The starting design is a 69-residue minibinder set against a DUF4145 domain-containing protein from Alteromonadales.

Target: MAMMILSKAEIARIQIEKAVYLYAIENNYVCAITLAGAAEELLGNIIKESGGKSVIGEVYEDFLCEYNKFSNFSDDLNTIRNELKHSHKNPNLDHEINIGEDDCVIMLYRALASYAKAVGTPTIKMVACWELLKRKHEKIFPNSKYPTQAC

Starting design: MEDIKTALKVVITSDDGEMDPAELEEAKEFVSESLPEYMENAYELGKEELKEFVYRYGGREGRLPFKKK

Here is the predicted structure of the unmutated complex.
């Protein structure tokens, strides 16, 4: 009987590294978002249990003008992930979900930052993912300047 | 190793099967040497990049309906 004994850090690493492969090599956005989202949620819960603030909780601090409640910010950021895991809002098999590369990119960014906060040093595959995401960021929003302002 | 795109692919696919160990180590070195700031400060750099992407993801792509304060 095959058995694996894994820490939560090892589980998150495996999930993220496979999500990177699914995104970059297979263009399997559904599976990449699913795994990266699971890793981000796992790491975020550990961060909060340790008395810290999740990465998306920290990011929210830059969007207070746009969202007066964190729960609304979080719900909007989780729309695609939740559609991939749950059916109670839309319990129709023919319900269609529009999933793009940018949905993968944001979820991978979330997972990478959460791993760095909770665990620390990124693996070489995570470093490779980081560079790939930055290149995709420029292609998705070409010739755009970063906004430098929050509210 | 001459091309960052080639090195990224070699690293990402390193578990797929037969790979020259020397080529893999060269790719790993190329990637790590290209991104020393991320290796040292992945959390802060990751957080800052995520902030920028969230802003553009919502404001330009229409994915997040931004609400006025």
């Amino acid at each position: 009987m095959a058995m694996m004994i894994l820490s939560k850090a090892e589980i998150a690493r495996i999930q993220i590294e496979k999500a990177v492969y699914l995104y970059a090599i297979e263009n399997n956005y559904v599976c990449a978002i699913t795994l990266a989202g699971a890793a981000e949620e796992l790491l975020g819960n550990i961060i909060k249990e340790s008395g810290g603030k999740s990465v998306i909780g920290e990011v929210y601090e830059d969007f207070l003008c746009e969202y007066n409640k964190f729960s609304n910010f979080s719900d909007d950021l989780n729309t695609i992930r939740n559609e991939l895991k749950h059916s109670h809002k839309n319990p129709n098999l023919d319900h269609e979900i529009n999933i793009g590369e940018d949905d993968c990119v944001i979820m991978l960014y979330r997972a990478l930052a959460s791993y760095a906060k909770a665990v620390g040093t990124p693996t070489i595959k995570m470093v490779a993912c980081w560079e790939l995401l930055k290149r995709k960021h420029e292609k998705i929003f070409p010739n755009s300047k970063y906004p430098t302002q929050a509210c | 190793m001459e091309d960052i795109k080639t090195a990224l692919k070699v690293v990402i696919t390193s578990d797929d099967g037969e790979m020259d160990p020397a080529e893999l180590e060269e790719a790993k070195e190329f990637v790590s040497e290209s991104l020393p700031e991320y290796m040292e400060n992945a959390y802060e750099l990751g957080k800052e990049e995520l902030k920028e992407f969230v802003y553009r993801y919502g404001g330009r792509e229409g994915r997040l309906p931004f609400k006025k304060k």

Binder helix 4 lies along a largely hydrophobic surface that includes target Val59, Phe63, Ile106 and Tyr109, with acidic residues alongside. Helices 1 to 3 cover the target stretch from Pro122 to Glu131, and helix 1 also reaches target Tyr21 and Ile25. All structures and outcomes here come from computation, not measurement. Each variant is compared with the reference, the best design so far.

## Variant 1

Does M39I+A42E+E61Q reduce binding to the target?

Result: Yes, predicted binding falls sharply. In the reference, binder Met39 touches target Val127, and binder Ala42 rests on target Pro122, while binder Glu61 has no lasting partner. The variant cannot be placed reliably. A charge at position 42 may suit its nonpolar surroundings poorly, but no single swap can be blamed.

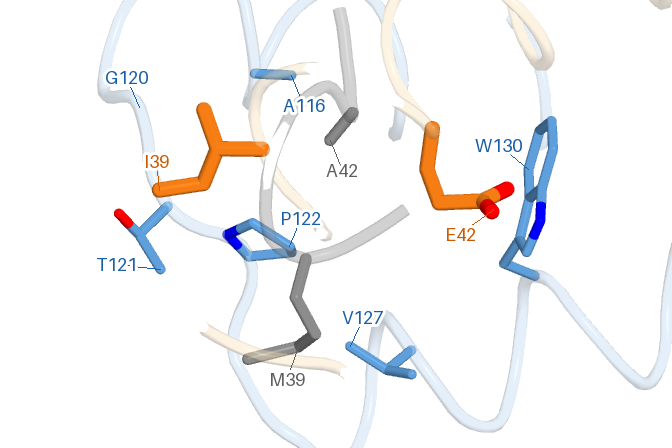
A42E+M39I overlaid on the reference pose near target Pro122, Val127 and Trp130, with old side chains gray, new ones orange and target residues blue. Here and below, any dashes link polar atoms that lie close in one sampled model; the description keeps to bonds found in a majority of the models.

## Variant 2

Y38I+K69R: good idea or bad idea for binding?

Result: Bad idea; modelled binding drops. In binder helix 3, Ile38 keeps target Val127 and Trp130 but misses Pro122, which the larger tyrosine reaches. At the binder's tail, Arg69 leaves target Cys65 for Asn72 and a salt bridge with Asp76. The lost ring packing may outweigh that gain.

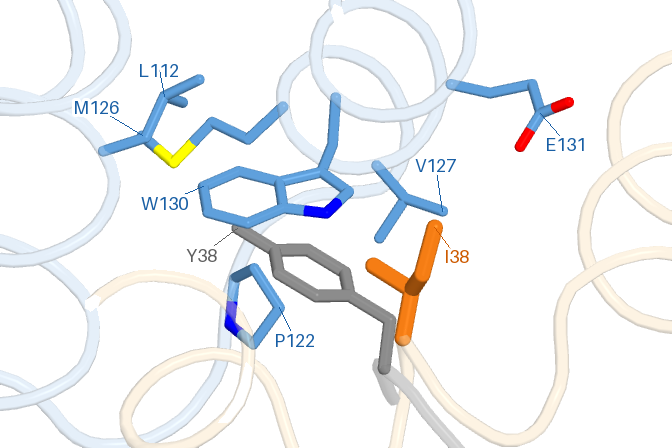
Y38I beside target Pro122, Val127 and Trp130.

## Variant 3

Does Y43F+R63L make the binder bind better?

Result: No, it is predicted to bind worse. Phe43 in binder helix 4 keeps the ring's packing but lacks the hydroxyl that bonds to target Glu58. In the binder's last loop, Leu63 gives up a salt bridge to target Asp103 and a hydrogen bond to the Asn98 backbone. Either polar loss could matter.

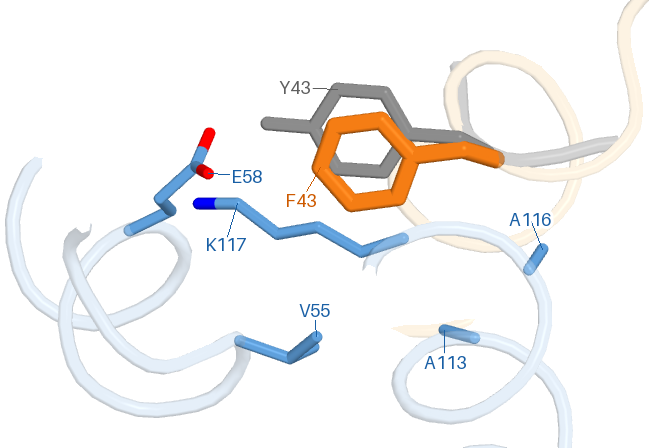
Y43F near target Glu58, Ala116 and Lys117.

## Variant 4

Does A42M+F66R weaken binding?

Result: Yes, computed binding weakens. Met42 in binder helix 4 reaches beyond target Pro122 to Ala116, Val127 and Trp130, but binder Tyr38 loses Pro122. Binder loop residue Phe66 lies against target Phe63, Glu66 and Tyr67, whereas arginine only grazes Glu66. Crowding and lost aromatic packing are both plausible causes.

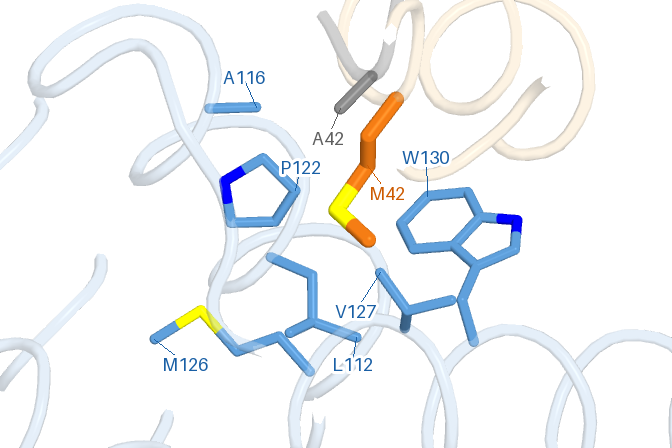
A42M among target Ala116, Pro122, Val127 and Trp130.

## Variant 5

Is Y38I+R56E a good or bad idea for binding?

Result: A bad one; expected affinity falls. Binder Ile38 again misses target Pro122. In binder helix 4, Glu56 retains target Phe141 and Ser144 but loses arginine's contact with Pro147 and its hydrogen bond to the Lys145 backbone. Both variants containing Y38I fare worse, which casts suspicion on that swap without isolating it.

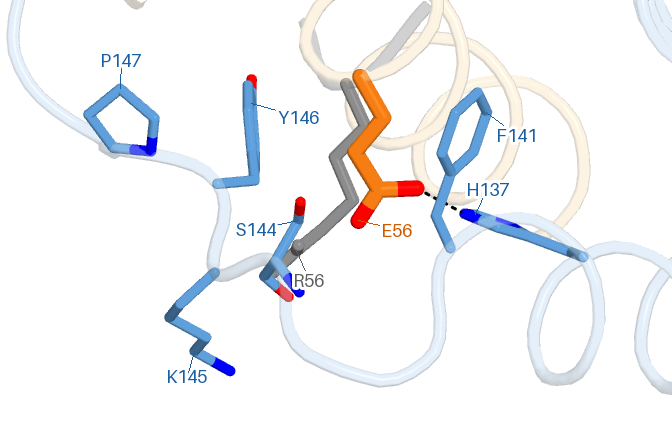
R56E near target Phe141, Ser144, Lys145 and Pro147.

## Variant 6

Does L35N+K51I+G58L improve binding?

Result: Yes, predicted binding goes up, and all three swaps enter the new reference. In binder helix 4, Leu58 nestles against target Tyr67, Phe73 and Leu77, where glycine has no side chain to offer. Binder Ile51 stays against target Val59 and Asp62, without lysine's salt bridge to the latter. Binder loop residue Asn35 loses target Trp130 but gains a hydrogen bond to Glu131. Covering the hydrophobic patch is an appealing explanation, though the swaps' contributions cannot be separated.

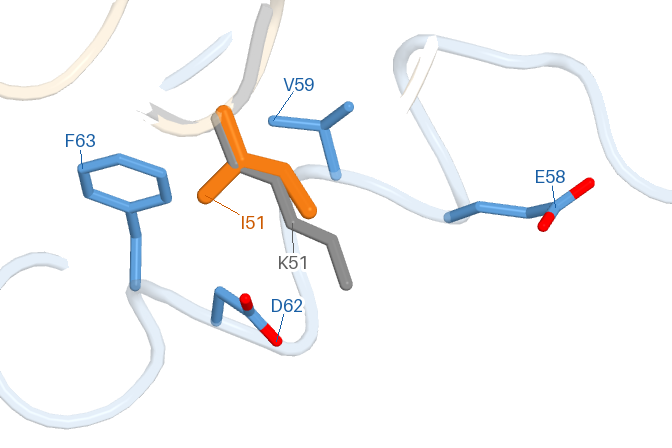
K51I beside target Val59 and Asp62.

## Variant 7

Does D16S+K47A+I51L reduce binding?

Result: No, modelled binding holds, and the reference stays. Binder loop residue Ser16 loses aspartate's hydrogen bond to target Tyr21. In binder helix 4, Ala47 drops the salt bridge to target Glu58, while Leu51 trades target Val59 for Phe63. Those polar links appear dispensable, unless the leucine compensates.

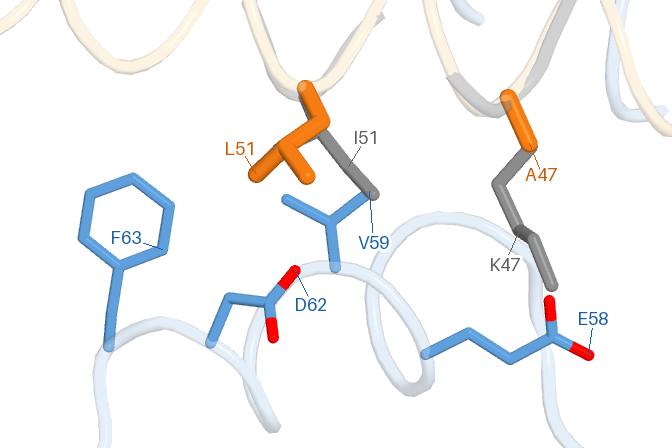
I51L+K47A near target Glu58, Val59, Asp62 and Phe63.

## Variant 8

I4E+R60Q+L64F: good or bad for binding?

Result: Bad; computed binding drops. Glu4 in binder helix 1 forms salt bridges with target Lys136 and Lys139, replacing isoleucine's packing against Glu131 and Arg135. Binder Leu8 meanwhile loses target Ala128 and Glu131, and binder Val11 loses target Ile124. Binder Gln60 turns a salt bridge with target Asp102 into a hydrogen bond, and binder Phe64 picks up target Asp76. The new charge pairs may draw helix 1 off its seat.

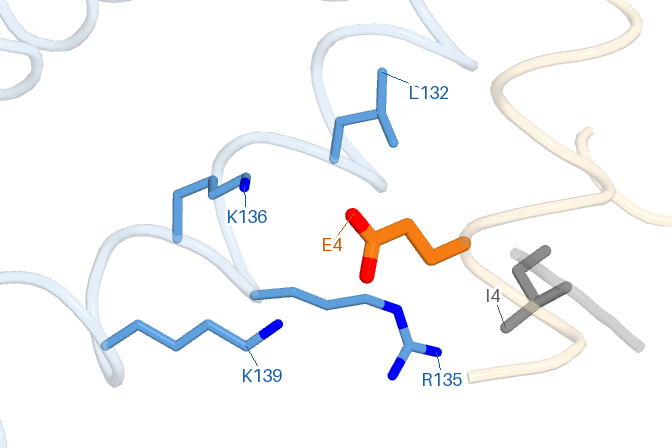
I4E near target Leu132, Arg135, Lys136 and Lys139, with the old binder overlaid on the new pose.

## Variant 9

Does D15L+F53Y+K67E strengthen binding?

Result: No, predicted binding is weaker. Binder loop residue Leu15 cannot keep aspartate's salt bridge to target Lys125. Tyr53 in binder helix 4 retains target Tyr109 and His137, exchanging Phe141 for Val105 and Ile106. Binder position 67 has no stable contact either way. The missing salt bridge is a possible cause.

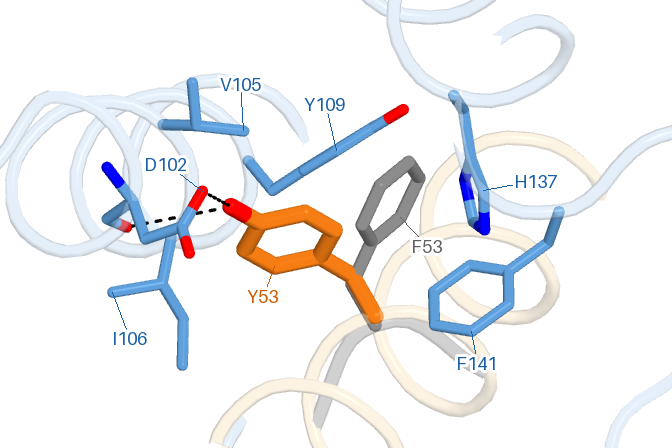
F53Y among target Val105, Ile106, Tyr109, His137 and Phe141.

## Variant 10

Does L50Y+F53Y cost any binding?

Result: No, expected affinity holds, so the reference is unchanged. In binder helix 4, Tyr50 keeps leucine's partners and adds target Val55 and Ile106, while binder Tyr53 hydrogen-bonds to target Asp102. This surface seems to have room for both rings, which hints that the other swaps lie behind the drop in variant 9.

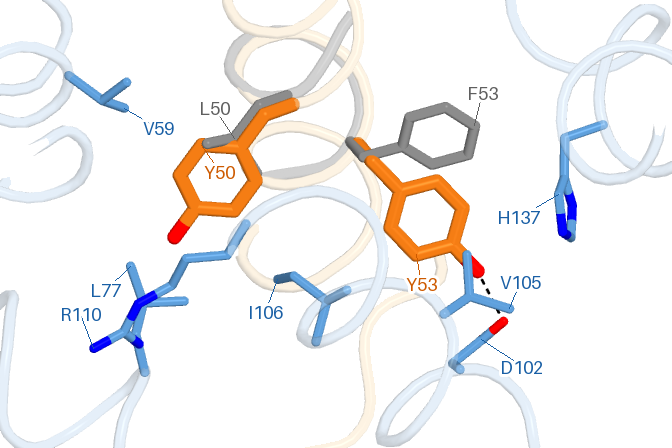
L50Y+F53Y near target Val59, Asp102, Ile106 and Arg110.

## Variant 11

L8I+E52R: good idea or bad idea?

Result: Good idea; predicted affinity rises, and this variant becomes the reference. Ile8 in binder helix 1 meets target Ala128, Glu131 and Leu132, just as leucine does. Arg52 in binder helix 4, like glutamate, only brushes target His137, and adds a faint touch on Thr148. The contacts do not explain the gain. A closer fit or a better charge match with the target's acidic residues is possible.

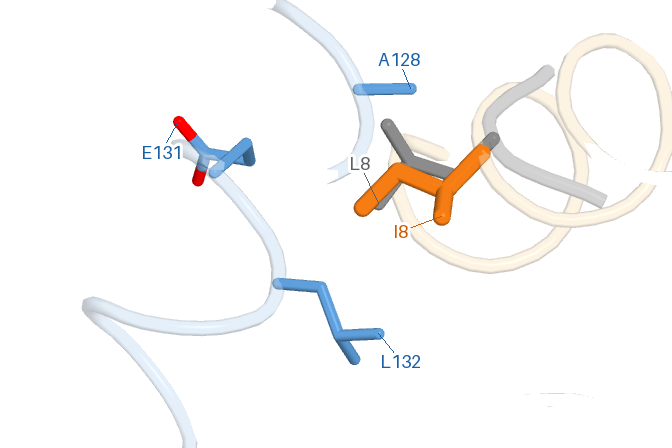
L8I against target Ala128, Glu131 and Leu132.

## Variant 12

Does D16T+K28L give tighter binding?

Result: No, modelled binding worsens. Binder loop residue Thr16 still touches target Tyr21 but loses the hydrogen bond. Leu28 in binder helix 2 keeps lysine's partner, target Ile124. Variant 7 sheds the same bond without evident harm, so the cause may lie elsewhere: binder Tyr38, Met39 and Leu45 lose target Pro122, Val127 and Trp130, respectively.

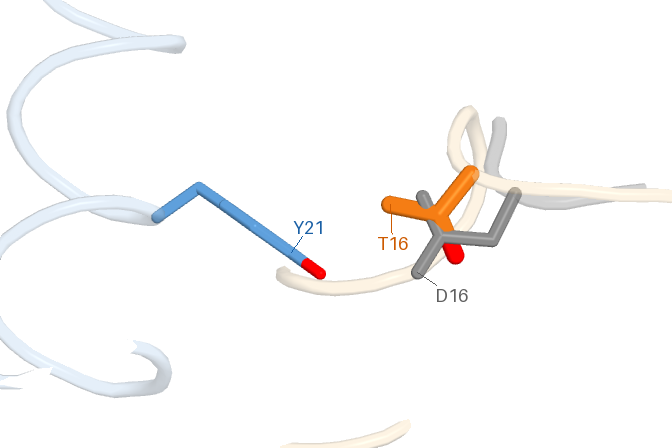
D16T beside target Tyr21.

## Variant 13

Does A42P+K67R lower binding?

Result: No, computed binding stays level, and neither swap is kept. Binder Pro42 retains target Pro122 and adds Ala116, while binder loop position 67 remains unengaged. Proline often disrupts helices, but it is probably tolerated here because it is compact and sits near the start of helix 4.

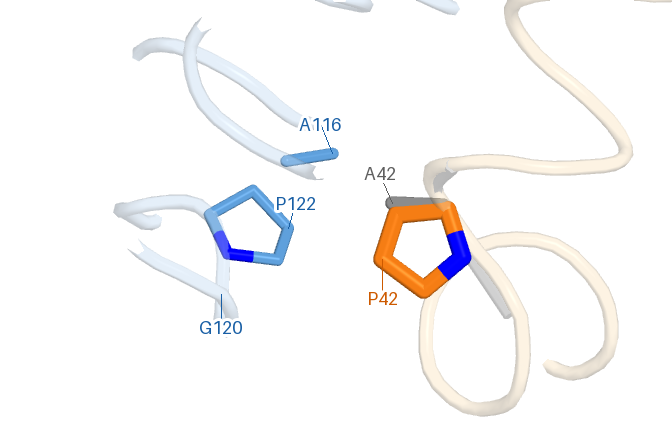
A42P near target Ala116, Gly120 and Pro122.

## Variant 14

Is R60K+R63K good or bad for binding?

Result: Neither, really. Predicted binding holds steady, and the reference stands. Lys60 in binder helix 4 keeps target Phe141 and adds a salt bridge to Asp102. Binder loop position 63, unengaged in the reference, now pairs with target Asp76. Such charge pairs may barely repay the cost of shedding water.

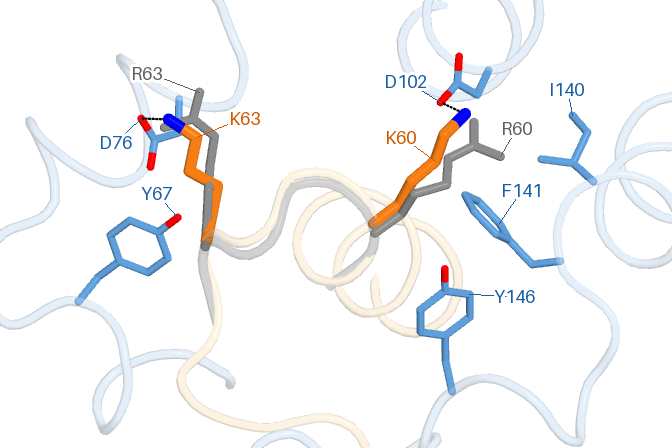
R60K+R63K near target Asp76, Asp102 and Phe141.

## Variant 15

Does S32A+R56I make the binder bind better?

Result: No, expected binding is about the same, and the swaps are left behind. Position 32 in binder helix 2 only skims target Ile124 either way. Binder Ile56 loses arginine's hydrogen bonds but lies against target His137, Phe141 and Tyr146. Set beside variant 5, this suggests that position 56 may accept a hydrophobic side chain more readily than an acidic one.

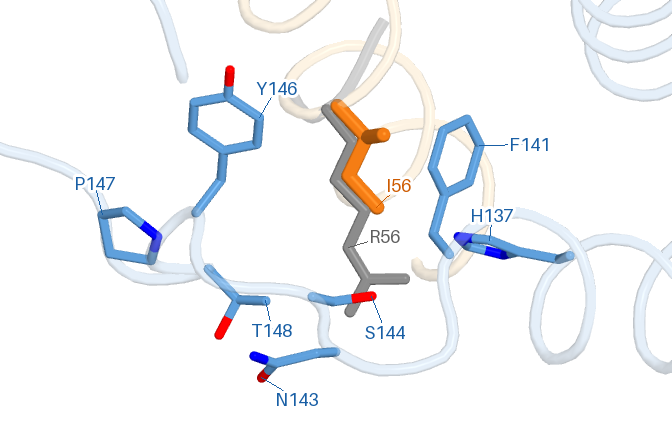
R56I among target His137, Phe141, Asn143 and Tyr146.

## Variant 16

Does K47R+L58I reduce binding?

Result: No, modelled binding holds, and the reference remains. In binder helix 4, Arg47 loses the salt bridge to target Glu58, and Ile58 meets target Phe63 in place of Tyr67, Phe73 and Leu77. Leucine's exact contacts therefore seem unnecessary, perhaps because neighbouring hydrophobic surface serves as well.

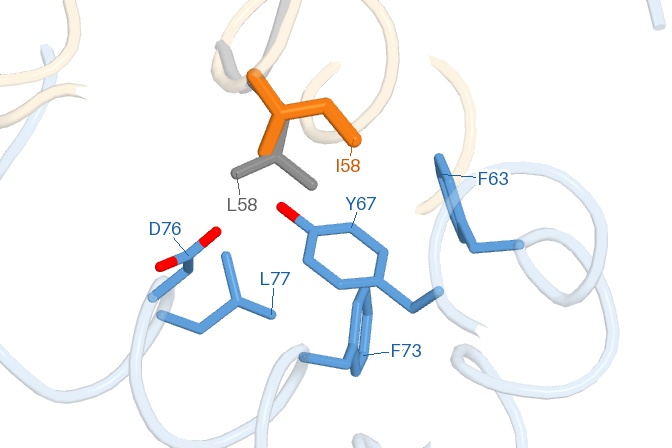
L58I near target Phe63, Tyr67, Phe73 and Leu77.

## The final design

The best design is variant 11, which carries L8I+L35N+K51I+E52R+G58L. It is predicted to bind far better than the start, with a confidently modelled interface.

Final design: MEDIKTAIKVVITSDDGEMDPAELEEAKEFVSESNPEYMENAYELGKEELIRFVYRYLGREGRLPFKKK

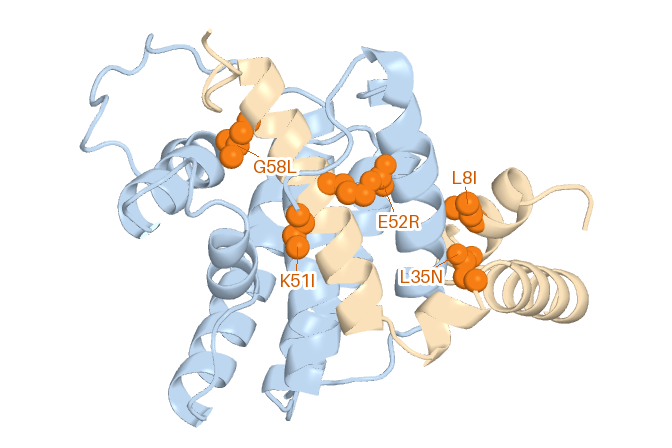
The final complex, with the target pale blue, the binder pale orange and side chains that differ from the start as orange spheres.

## What this target wants

The predictions favor a hydrophobic face on binder helix 4, where Leu50, Phe53, Val54, Tyr55 and Tyr57 cover the surface around target Val59, Phe63, Ile106 and Tyr109. Leu58 helps as part of a set with Asn35 and Ile51, and Arg52 as a pair with Ile8. On the binder, tyrosine appears acceptable at 50 and 53, isoleucine at 56 and 58, and leucine at 51.

They also favor keeping binder Ile4, Ile8, Val11, Val31 and the aromatic Tyr38 against target Pro122 through Leu132, with compact alanine or proline at binder position 42. Binder Asp15 and Tyr43 seem worth retaining for their polar links to target Lys125 and Glu58.

Swaps to avoid, each judged only in combination, include glutamate at binder positions 4, 42 or 56, methionine at 42, and loss of the ring at 38 or 66. Extra salt bridges alone are no dependable route to better predicted binding.